Target, a putative antitoxin component of a *Campylobacter* toxin-antitoxin system (the sequence may be only one domain of it): MYNKRNLQRLELISKKIDAIQQICKIGVEKALADELRDRPAIIMHLISCNEQLQKIQDSGDIDILSIFAPSDIAGFRGIRNASAHDYEGLNLAIVQSVVSDYLPSIKQNIDKFLKNKI
Starting binder, a 92-residue minibinder: NVRAERKAPGELYTLADIEVLIKELEQVLEAAKKTGNIALTMMVAGLLEFLKELFEKVKKSGSKIKADQLGKLAGPVHDAMDKAKEKVKALQ

Predicted structure:
Amino acid sequence: MYNKRNLQRLELISKKIDAIQQICKIGVEKALADELRDRPAIIMHLISCNEQLQKIQDSGDIDILSIFAPSDIAGFRGIRNASAHDYEGLNLAIVQSVVSDYLPSIKQNIDKFLKNKI
Amino acid sequence: NVRAERKAPGELYTLADIEVLIKELEQVLEAAKKTGNIALTMMVAGLLEFLKELFEKVKKSGSKIKADQLGKLAGPVHDAMDKAKEKVKALQ
Repeated sequence: MYNKRNLQRLELISKKIDAIQQICKIGVEKALADELRDRPAIIMHLISCNEQLQKIQDSGDIDILSIFAPSDIAGFRGIRNASAHDYEGLNLAIVQSVVSDYLPSIKQNIDKFLKNKI
Repeated sequence: NVRAERKAPGELYTLADIEVLIKELEQVLEAAKKTGNIALTMMVAGLLEFLKELFEKVKKSGSKIKADQLGKLAGPVHDAMDKAKEKVKALQ
């Protein structure tokens, strides 16, 4: 029996990843080079994903939280911390790695879990 | 100095096990910083932050989180730490 609010949080994370992937259809490097529109949007969506993940963690729902690998959680935390502390400290290569190397499997795991729960 | 034990499948994690894992992860973080690899350092710092938050939540809750549930998170954290240790060795 899963908390409906946490299922909604998972769905929101999946939708935010969709938005990032749509922005990055032109290429992840090209999207991140656009400091006026695409880069801020990608970073905002990543921060939003972390906010939802934090709320799931705060709820104490370990079964839902375990959908995420610890490296996925660490990556979201790293981007949030760099963004909050110093914008110049944000390494765009790290953002590119998260978007290209981590987000596809995260989305797959969320969508698989939600499909099985109807 | 400090080495956490990776529990076998089916073995349970205690708060003491998590505390040892935190201490080893702190050592890995310092080693990662010395490599100069920012991505590796951020990853290890994020793992450490997550694990410390888990430890504090379990400690405050009076162990409401069951031992088998604790392992669902701690085991994979240990695995991620081991991968980070391998990267630190490769960069030294």

Everything said here about structure and about binding was computed by structure prediction; none of it was measured in a laboratory.

The binder met the target mainly through its second and third helices. The target surface mixed greasy and charged patches. Ile62, Leu65, Pro70, Ile73 and Ala74 supplied much of the nonpolar area, while Asp63, Arg77 and Arg80 supplied charge. Gly60, Phe68 and Ala69 lay in loops, and most of the rest of the site was helical.

On the binder's second helix, Met42, Met43, Leu47 and Phe50 rested against the target's nonpolar surface. Glu49 and Glu53 paired with target Arg80 and Arg77, and Lys57 hydrogen-bonded to the backbone of target Asp58. On the third helix, Ile65, Gln69 and Leu73 lay against target Ile62, Lys72 paired with target Asp63, and Pro76 and Val77 met target Pro70.

Each round tested one edit on the best design so far, called the reference.

## Round 1: Glu53 to Ser

Carrying Glu53 to Ser, the binder was predicted to underperform the reference by a wide margin. In the reference, Glu53 formed a salt bridge with target Arg77 and a hydrogen bond to target Gln57. With serine, the model gave no trustworthy placement, so no new contacts can be read. Serine is short and uncharged, which probably left Arg77 without its partner. The reference stayed as it was.

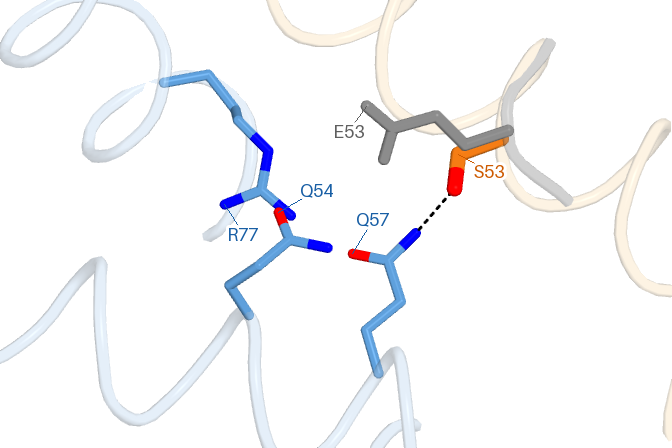
Glu53 to Ser, with the old side chain in gray, the new one in orange, and target residues Gln54, Gln57 and Arg77 in blue. In every panel, a dashed line is a polar contact in that particular model; a bond that most other predictions lack is treated as absent in the text.

## Round 2: Met43 to Ser

The predicted consequence of Met43 to Ser was weakened binding. Binder Met43 had lain against target Ser71 and Tyr102; Ser43 made only marginal contact with target Ala74. The likely reason is lost nonpolar bulk, since serine is both smaller and more polar than methionine. Met43 was kept.

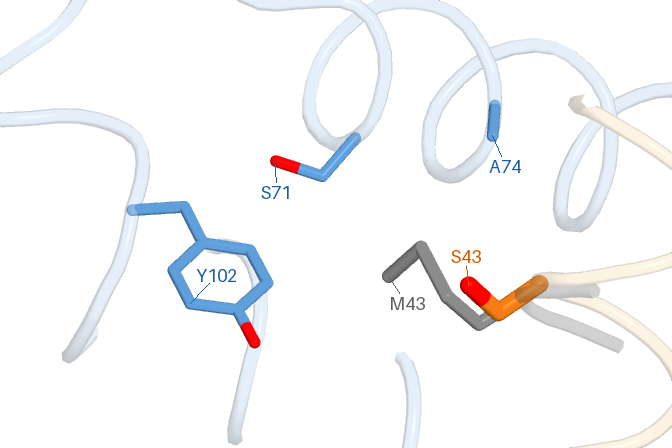
Met43 to Ser, drawn with target residues Ser71, Ala74 and Tyr102.

## Round 3: Lys72 to Tyr

For the Lys72 to Tyr variant, the interface with the target was predicted to bind far worse. Lys72, on the third helix, had formed a salt bridge with target Asp63. Tyrosine carries no positive charge to replace it, a plausible cause of the drop. The predicted complex was too uncertain to show what Tyr72 did instead. The edit was dropped.

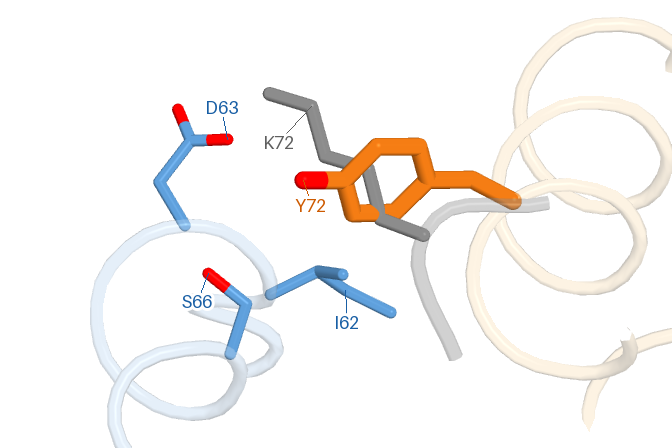
Lys72 to Tyr, drawn with target residues Ile62, Asp63 and Ser66.

## Round 4: Glu53 to Gln

With Glu53 to Gln, the binder was predicted to underperform the reference, though less severely than with serine at the same position. Gln53 still reached both partners, hydrogen-bonding to target Gln57 and Arg77. What it lacked was the negative charge. The inference is that reach and polarity recovered part of glutamate's role, but not its charge pairing with Arg77. The reference kept Glu53.

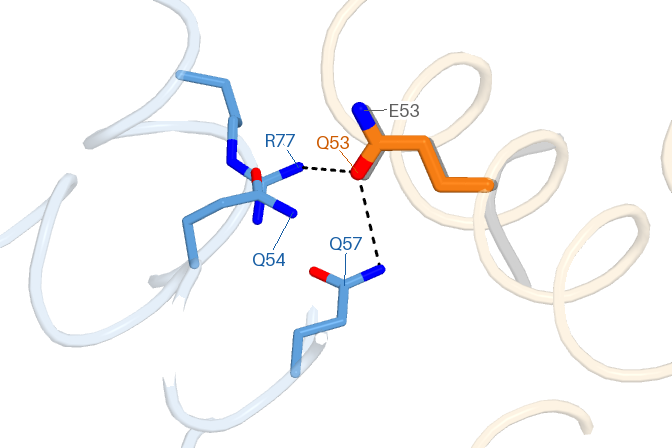
Glu53 to Gln, drawn with target residues Gln54, Gln57 and Arg77.

## Round 5: Lys57 to Ile

The predicted consequence of Lys57 to Ile was essentially preserved binding. Lys57 had hydrogen-bonded to the backbone of target Asp58. Ile57 gave that up and lay against target Gln57 instead, while binder Glu49 gained packing against target Arg77. These changes may have offset the lost hydrogen bond. With no clear gain, the edit was not carried forward.

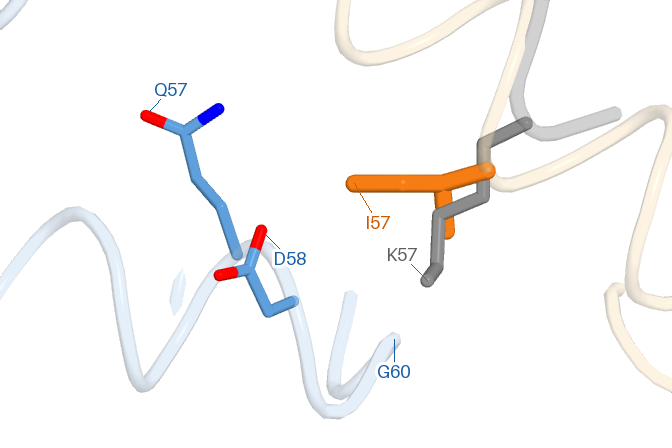
Lys57 to Ile, drawn with target residues Gln57, Asp58 and Gly60.

## Round 6: Ile65 to Phe

For the Ile65 to Phe variant, the interface was predicted to bind worse. Binder Ile65 had packed against target Ile62; Phe65 kept that contact and added target Gly60. More contact did not mean a better prediction here. The larger aromatic ring may have fitted this spot less well, though the contacts alone do not prove it. Ile65 remained in the reference.

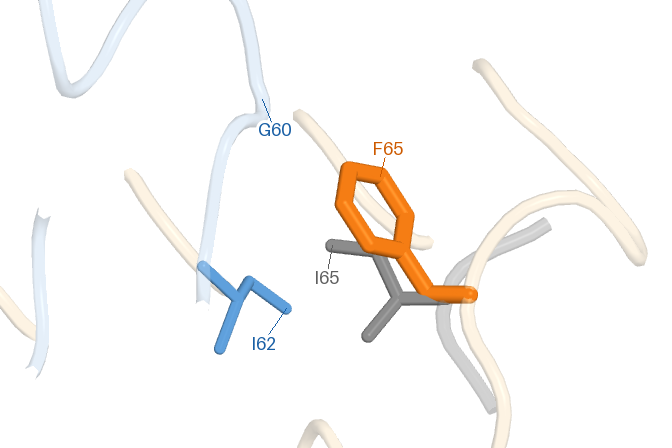
Ile65 to Phe, drawn with target residues Gly60 and Ile62.

## Round 7: Ala31 to Glu

Carrying Ala31 to Glu, the binder was predicted to match the reference closely. Position 31 is on the first helix, and neither alanine nor glutamate made a lasting contact with the target. A change away from the interface would be expected to matter little, even one that adds a charge. The reference was left unchanged.

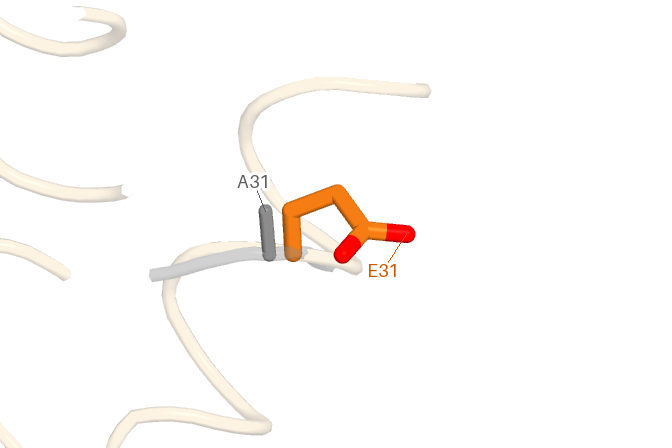
Ala31 to Glu, where no target residue is close enough to be drawn.

## Round 8: Gly46 to Glu

The predicted consequence of Gly46 to Glu was much stronger binding. Gly46, having no side chain, had only grazed target Ala74 and Arg77. Glu46 packed against Ala74, Arg77 and Gly78, formed a salt bridge with Arg77 and hydrogen-bonded to target Asn81.

Nearby, binder Met43 gained contact with Ala74 and Phe50 with Arg77, while Glu49 lost its links to target Arg80 and Asn81. A longer side chain probably filled space that glycine had left open. The edit was carried forward, so the reference now had Glu46.

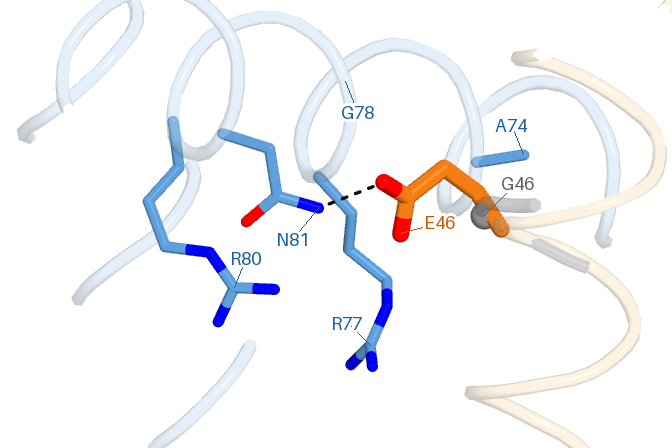
Gly46 to Glu, drawn with target residues Ala74, Arg77, Gly78, Arg80 and Asn81.

## Round 9: Gly75 to Ala

For the Gly75 to Ala variant, the interface was predicted to bind worse than the new reference. Position 75, on the third helix, made no steady target contact before or after. Elsewhere, binder Met43 lost its packing against target Ala74, and Phe50 lost its packing against Arg77. Those losses accompany the weaker prediction, but the contacts do not explain how one added methyl group caused them. Gly75 was retained.

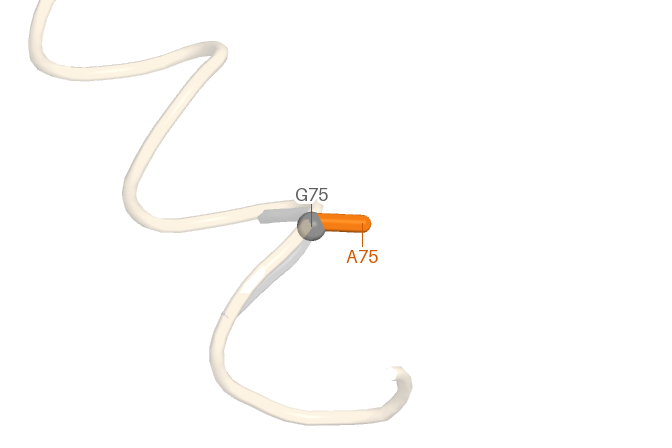
Gly75 to Ala, where no target residue is close enough to be drawn.

## Round 10: Glu46 to Lys

Carrying Glu46 to Lys, the binder was predicted to do about as well as the reference. Lys46 kept the packing against target Ala74, Arg77 and Gly78, but lost the salt bridge with Arg77 and the hydrogen bond to Asn81. Binder Leu54 gained contact with target Leu65, while Met43 lost contact with Ser71.

Lysine has the same charge sign as Arg77, so the salt bridge seems not to have been essential. Side-chain length and packing may have mattered more. Glu46 stayed in the reference.

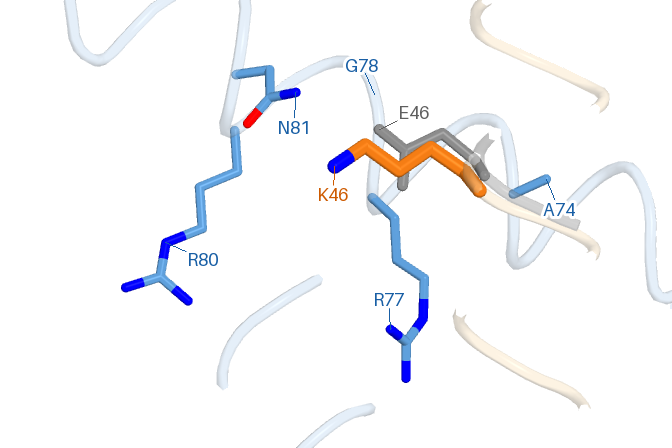
Glu46 to Lys, drawn with target residues Ala74, Arg77, Gly78, Arg80 and Asn81.

## Round 11: Phe50 to Gln

The predicted consequence of Phe50 to Gln was severely weakened binding. Binder Phe50 had covered target Gln57, Leu65, Ile73 and Arg77. Gln50 instead packed against Pro70 and Ile73 and hydrogen-bonded to the backbone of Pro70. The whole binder shifted on the target, and binder Ile38 picked up contact with Ile94. A polar side chain was probably a poor substitute for a large aromatic one on this largely nonpolar patch. Phe50 was kept.

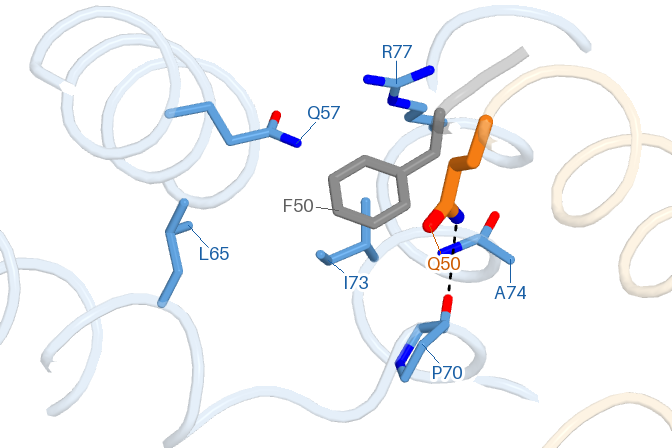
Phe50 to Gln, drawn with target residues Gln57, Leu65, Pro70, Ile73, Ala74 and Arg77.

## Round 12: Glu53 to Met

For the Glu53 to Met variant, the interface was predicted to bind far worse. Glu53 still held its salt bridge with target Arg77 and its hydrogen bond to Gln57 in the reference. Methionine is long enough to cover some surface, but it has no charge with which to pair with Arg77. That fits the losses seen with serine and glutamine. No reliable arrangement emerged for Met53, so its own contacts are unknown. The edit was set aside.

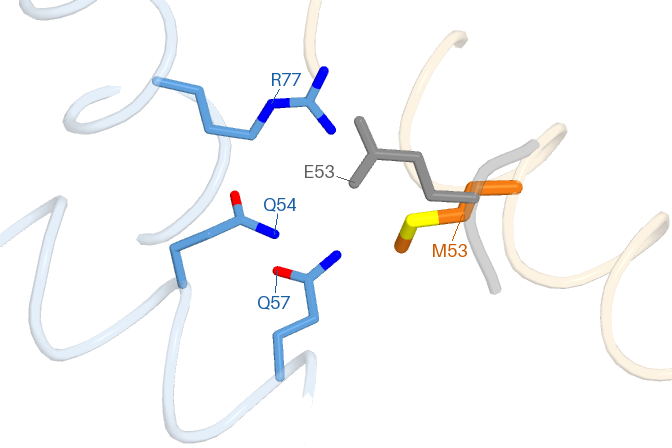
Glu53 to Met, drawn with target residues Gln54, Gln57 and Arg77.

## Round 13: Glu46 to Asp

With Glu46 to Asp, the binder was predicted to fall far short of the reference. Asp46 kept contact with target Ala74 and Arg77, hydrogen-bonded to Asn81 and to the backbone of Gly78, but lost the salt bridge with Arg77 and the packing against Gly78.

Other contacts moved too. Binder Glu49 paired with Arg80 and Glu53 hydrogen-bonded to Gln54, while Met42 lost Gly78 and Met43 lost Ser71 and Ala74. Aspartate has glutamate's charge on a shorter side chain, so length is the likelier issue. Glu46 was retained.

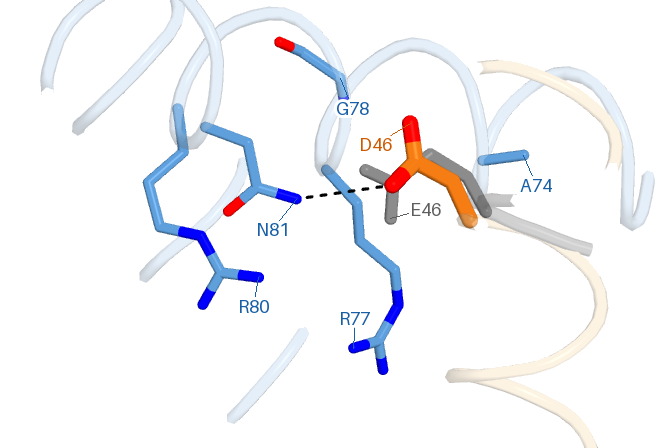
Glu46 to Asp, drawn with target residues Ala74, Arg77, Gly78, Arg80 and Asn81.

## Round 14: Leu47 to Glu

The predicted consequence of Leu47 to Glu was a large loss of binding. Binder Leu47 had packed against target Pro70 and Ala74, both nonpolar. Placing a negative charge there probably cost that greasy contact without offering a suitable partner. The prediction was too unsure of the complex to assign contacts to Glu47. Leu47 stayed.

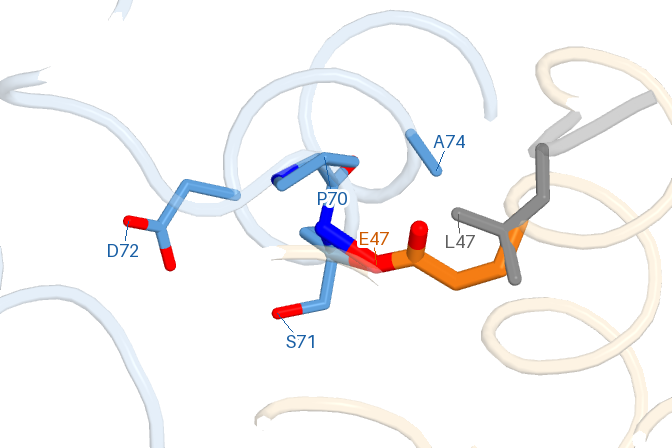
Leu47 to Glu, drawn with target residues Pro70, Ser71, Asp72 and Ala74.

## Round 15: Pro76 to Arg

For the Pro76 to Arg variant, the interface was predicted to bind better. Pro76, on the third helix, had packed against target Pro70. Arg76 kept that contact and added hydrogen bonds to the backbone of target Ser66 and Phe68.

Elsewhere, binder Leu54 gained packing against Gln57 and Leu65, and Gln69 gained a hydrogen bond to Asp63. Arginine's long, polar side chain offers hydrogen bonding that proline's cannot, a likely part of the improvement. This edit was carried forward alongside Glu46.

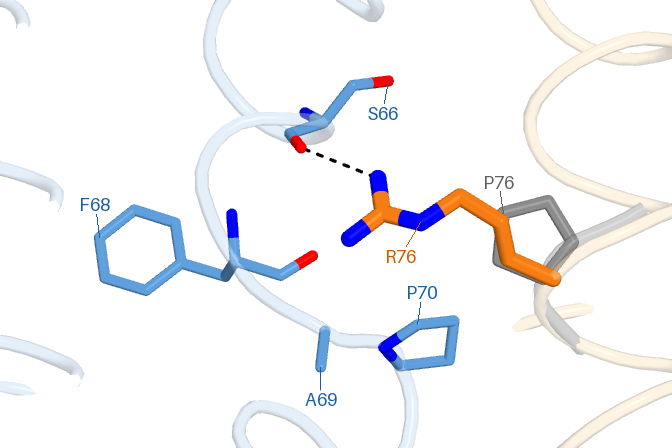
Pro76 to Arg, drawn with target residues Ser66, Phe68, Ala69 and Pro70.

## Round 16: Arg76 to Lys

Carrying Arg76 to Lys, the binder was predicted to perform on a par with the reference. Lys76 still packed against target Pro70 and hydrogen-bonded to the backbone of Ser66, but no longer to that of Phe68. Both residues are long and positively charged, which may be why the exchange was tolerated. The reference kept Arg76.

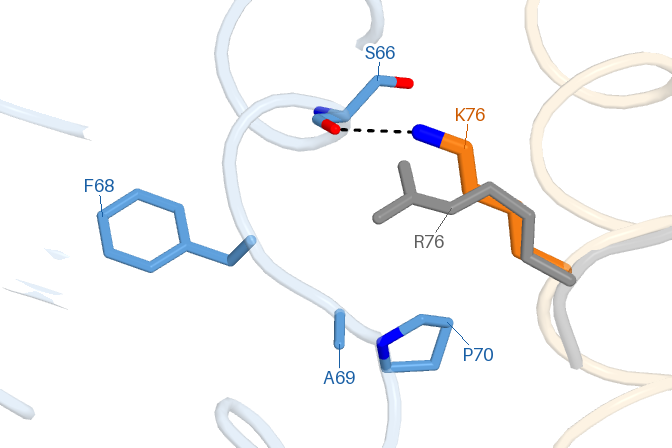
Arg76 to Lys, drawn with target residues Ser66, Phe68, Ala69 and Pro70.

## Round 17: Glu46 to Asn

The predicted consequence of Glu46 to Asn was weakened binding. Asn46 kept its contact with target Ala74 and Arg77 and its hydrogen bond to Asn81, but lost the salt bridge with Arg77 and the packing against Gly78. Binder Glu49 took up a salt bridge with Arg77, while Phe50 lost Leu65 and Leu54 lost Gln57.

Asparagine is as short as aspartate, again suggesting that this position needs reach. Glu46 was kept.

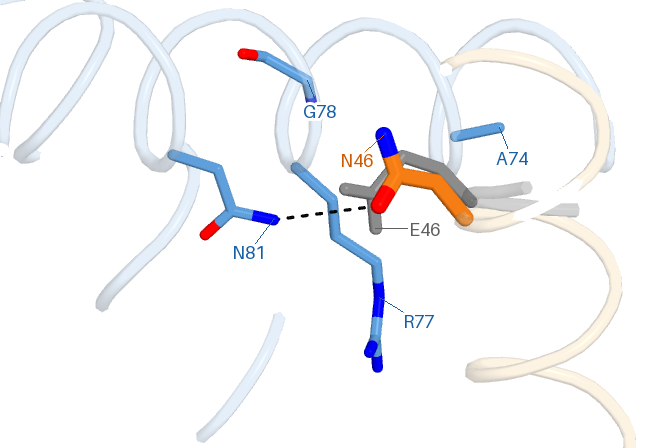
Glu46 to Asn, drawn with target residues Ala74, Arg77, Gly78 and Asn81.

## Round 18: Glu49 to Gln

For the Glu49 to Gln variant, the interface was predicted to bind no differently in any clear way. In this reference, Glu49 only skimmed target Arg77, and Gln49 did the same. With so little contact at stake, losing the charge probably had little to disturb. The edit was not adopted.

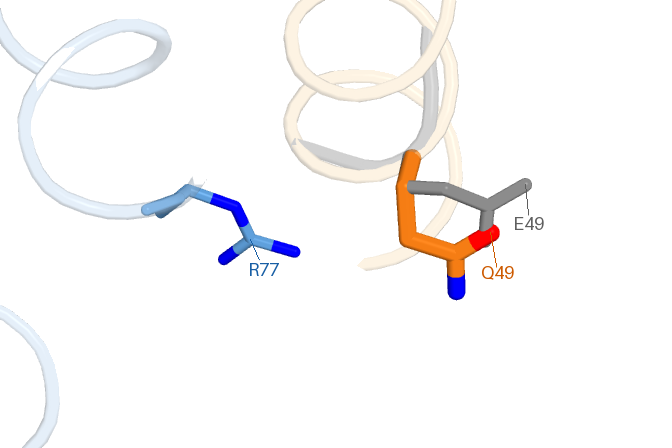
Glu49 to Gln, drawn with target residue Arg77.

## Round 19: His78 to Val

Carrying His78 to Val, the binder was predicted to match the reference. Neither side chain at position 78 made a steady target contact. Binder Arg76 lost its hydrogen bond to the backbone of target Phe68, but kept its other contacts. The same loss had been tolerated with Lys76, so that bond may not be critical. His78 remained.

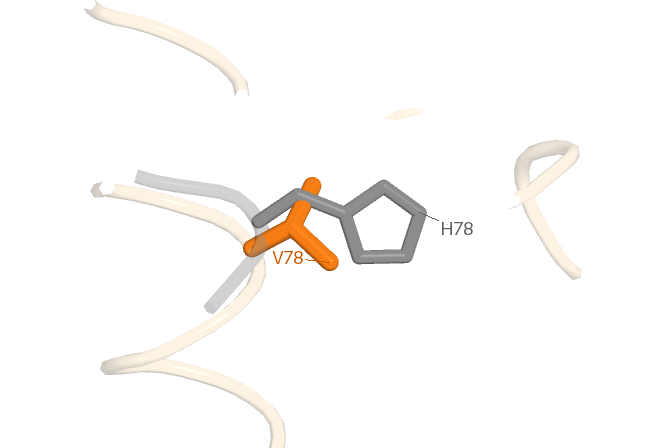
His78 to Val, where no target residue is close enough to be drawn.

## The best design

The best design overall was the reference from round 15, carrying Gly46 to Glu and Pro76 to Arg. It was predicted to bind far better than the starting binder, with a confidently modelled interface.

Final binder: NVRAERKAPGELYTLADIEVLIKELEQVLEAAKKTGNIALTMMVAELLEFLKELFEKVKKSGSKIKADQLGKLAGRVHDAMDKAKEKVKALQ

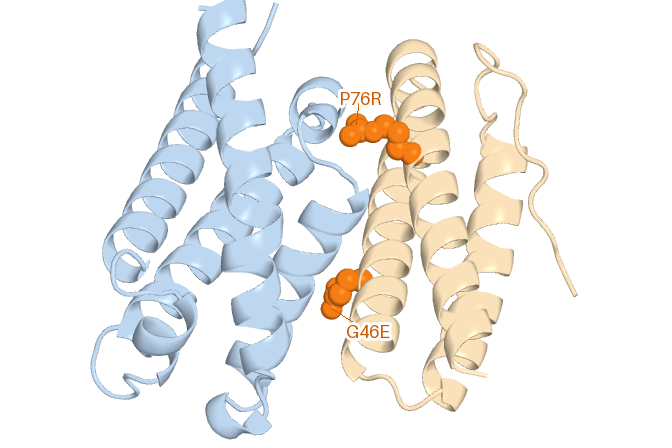
The whole final complex, with the target in pale blue, the binder in pale orange, and the side chains that differ from the start as orange spheres.

## What this target wants from a binder

The predictions favor a nonpolar core on the binder's second helix. Phe50 should stay large and aromatic against target Leu65 and Ile73, Leu47 should stay greasy against Pro70, and Met43 should keep its bulk near Ser71. Polar replacements at all three were predicted to hurt.

Beside that core, the predictions favor glutamate at position 53, facing target Arg77 and Gln57. Glutamine kept some of the contacts but not the predicted strength, and serine and methionine fared far worse. Position 46 calls for a long side chain over Ala74, Arg77 and Gly78. Glutamate and lysine were predicted to serve about equally well, while glycine, aspartate and asparagine fell short.

On the third helix, a long, positively charged residue at 76 is favored near the backbone of Ser66, with arginine and lysine about level. Lys72 appears valuable opposite Asp63, though only tyrosine was tried in its place. Isoleucine was preferred to phenylalanine at 65, and glycine to alanine at 75, the latter for reasons the contacts leave open.

Positions 31, 49, 57 and 78 tolerated the single edit tried at each, so they look like places of greater freedom. The main things to avoid are polar or charged side chains in the greasy core, loss of the negative charge facing Arg77 at position 53, and short side chains at position 46. Extra contacts alone are no guarantee: Phe65 and Asp46 both gained some and were still predicted to bind worse.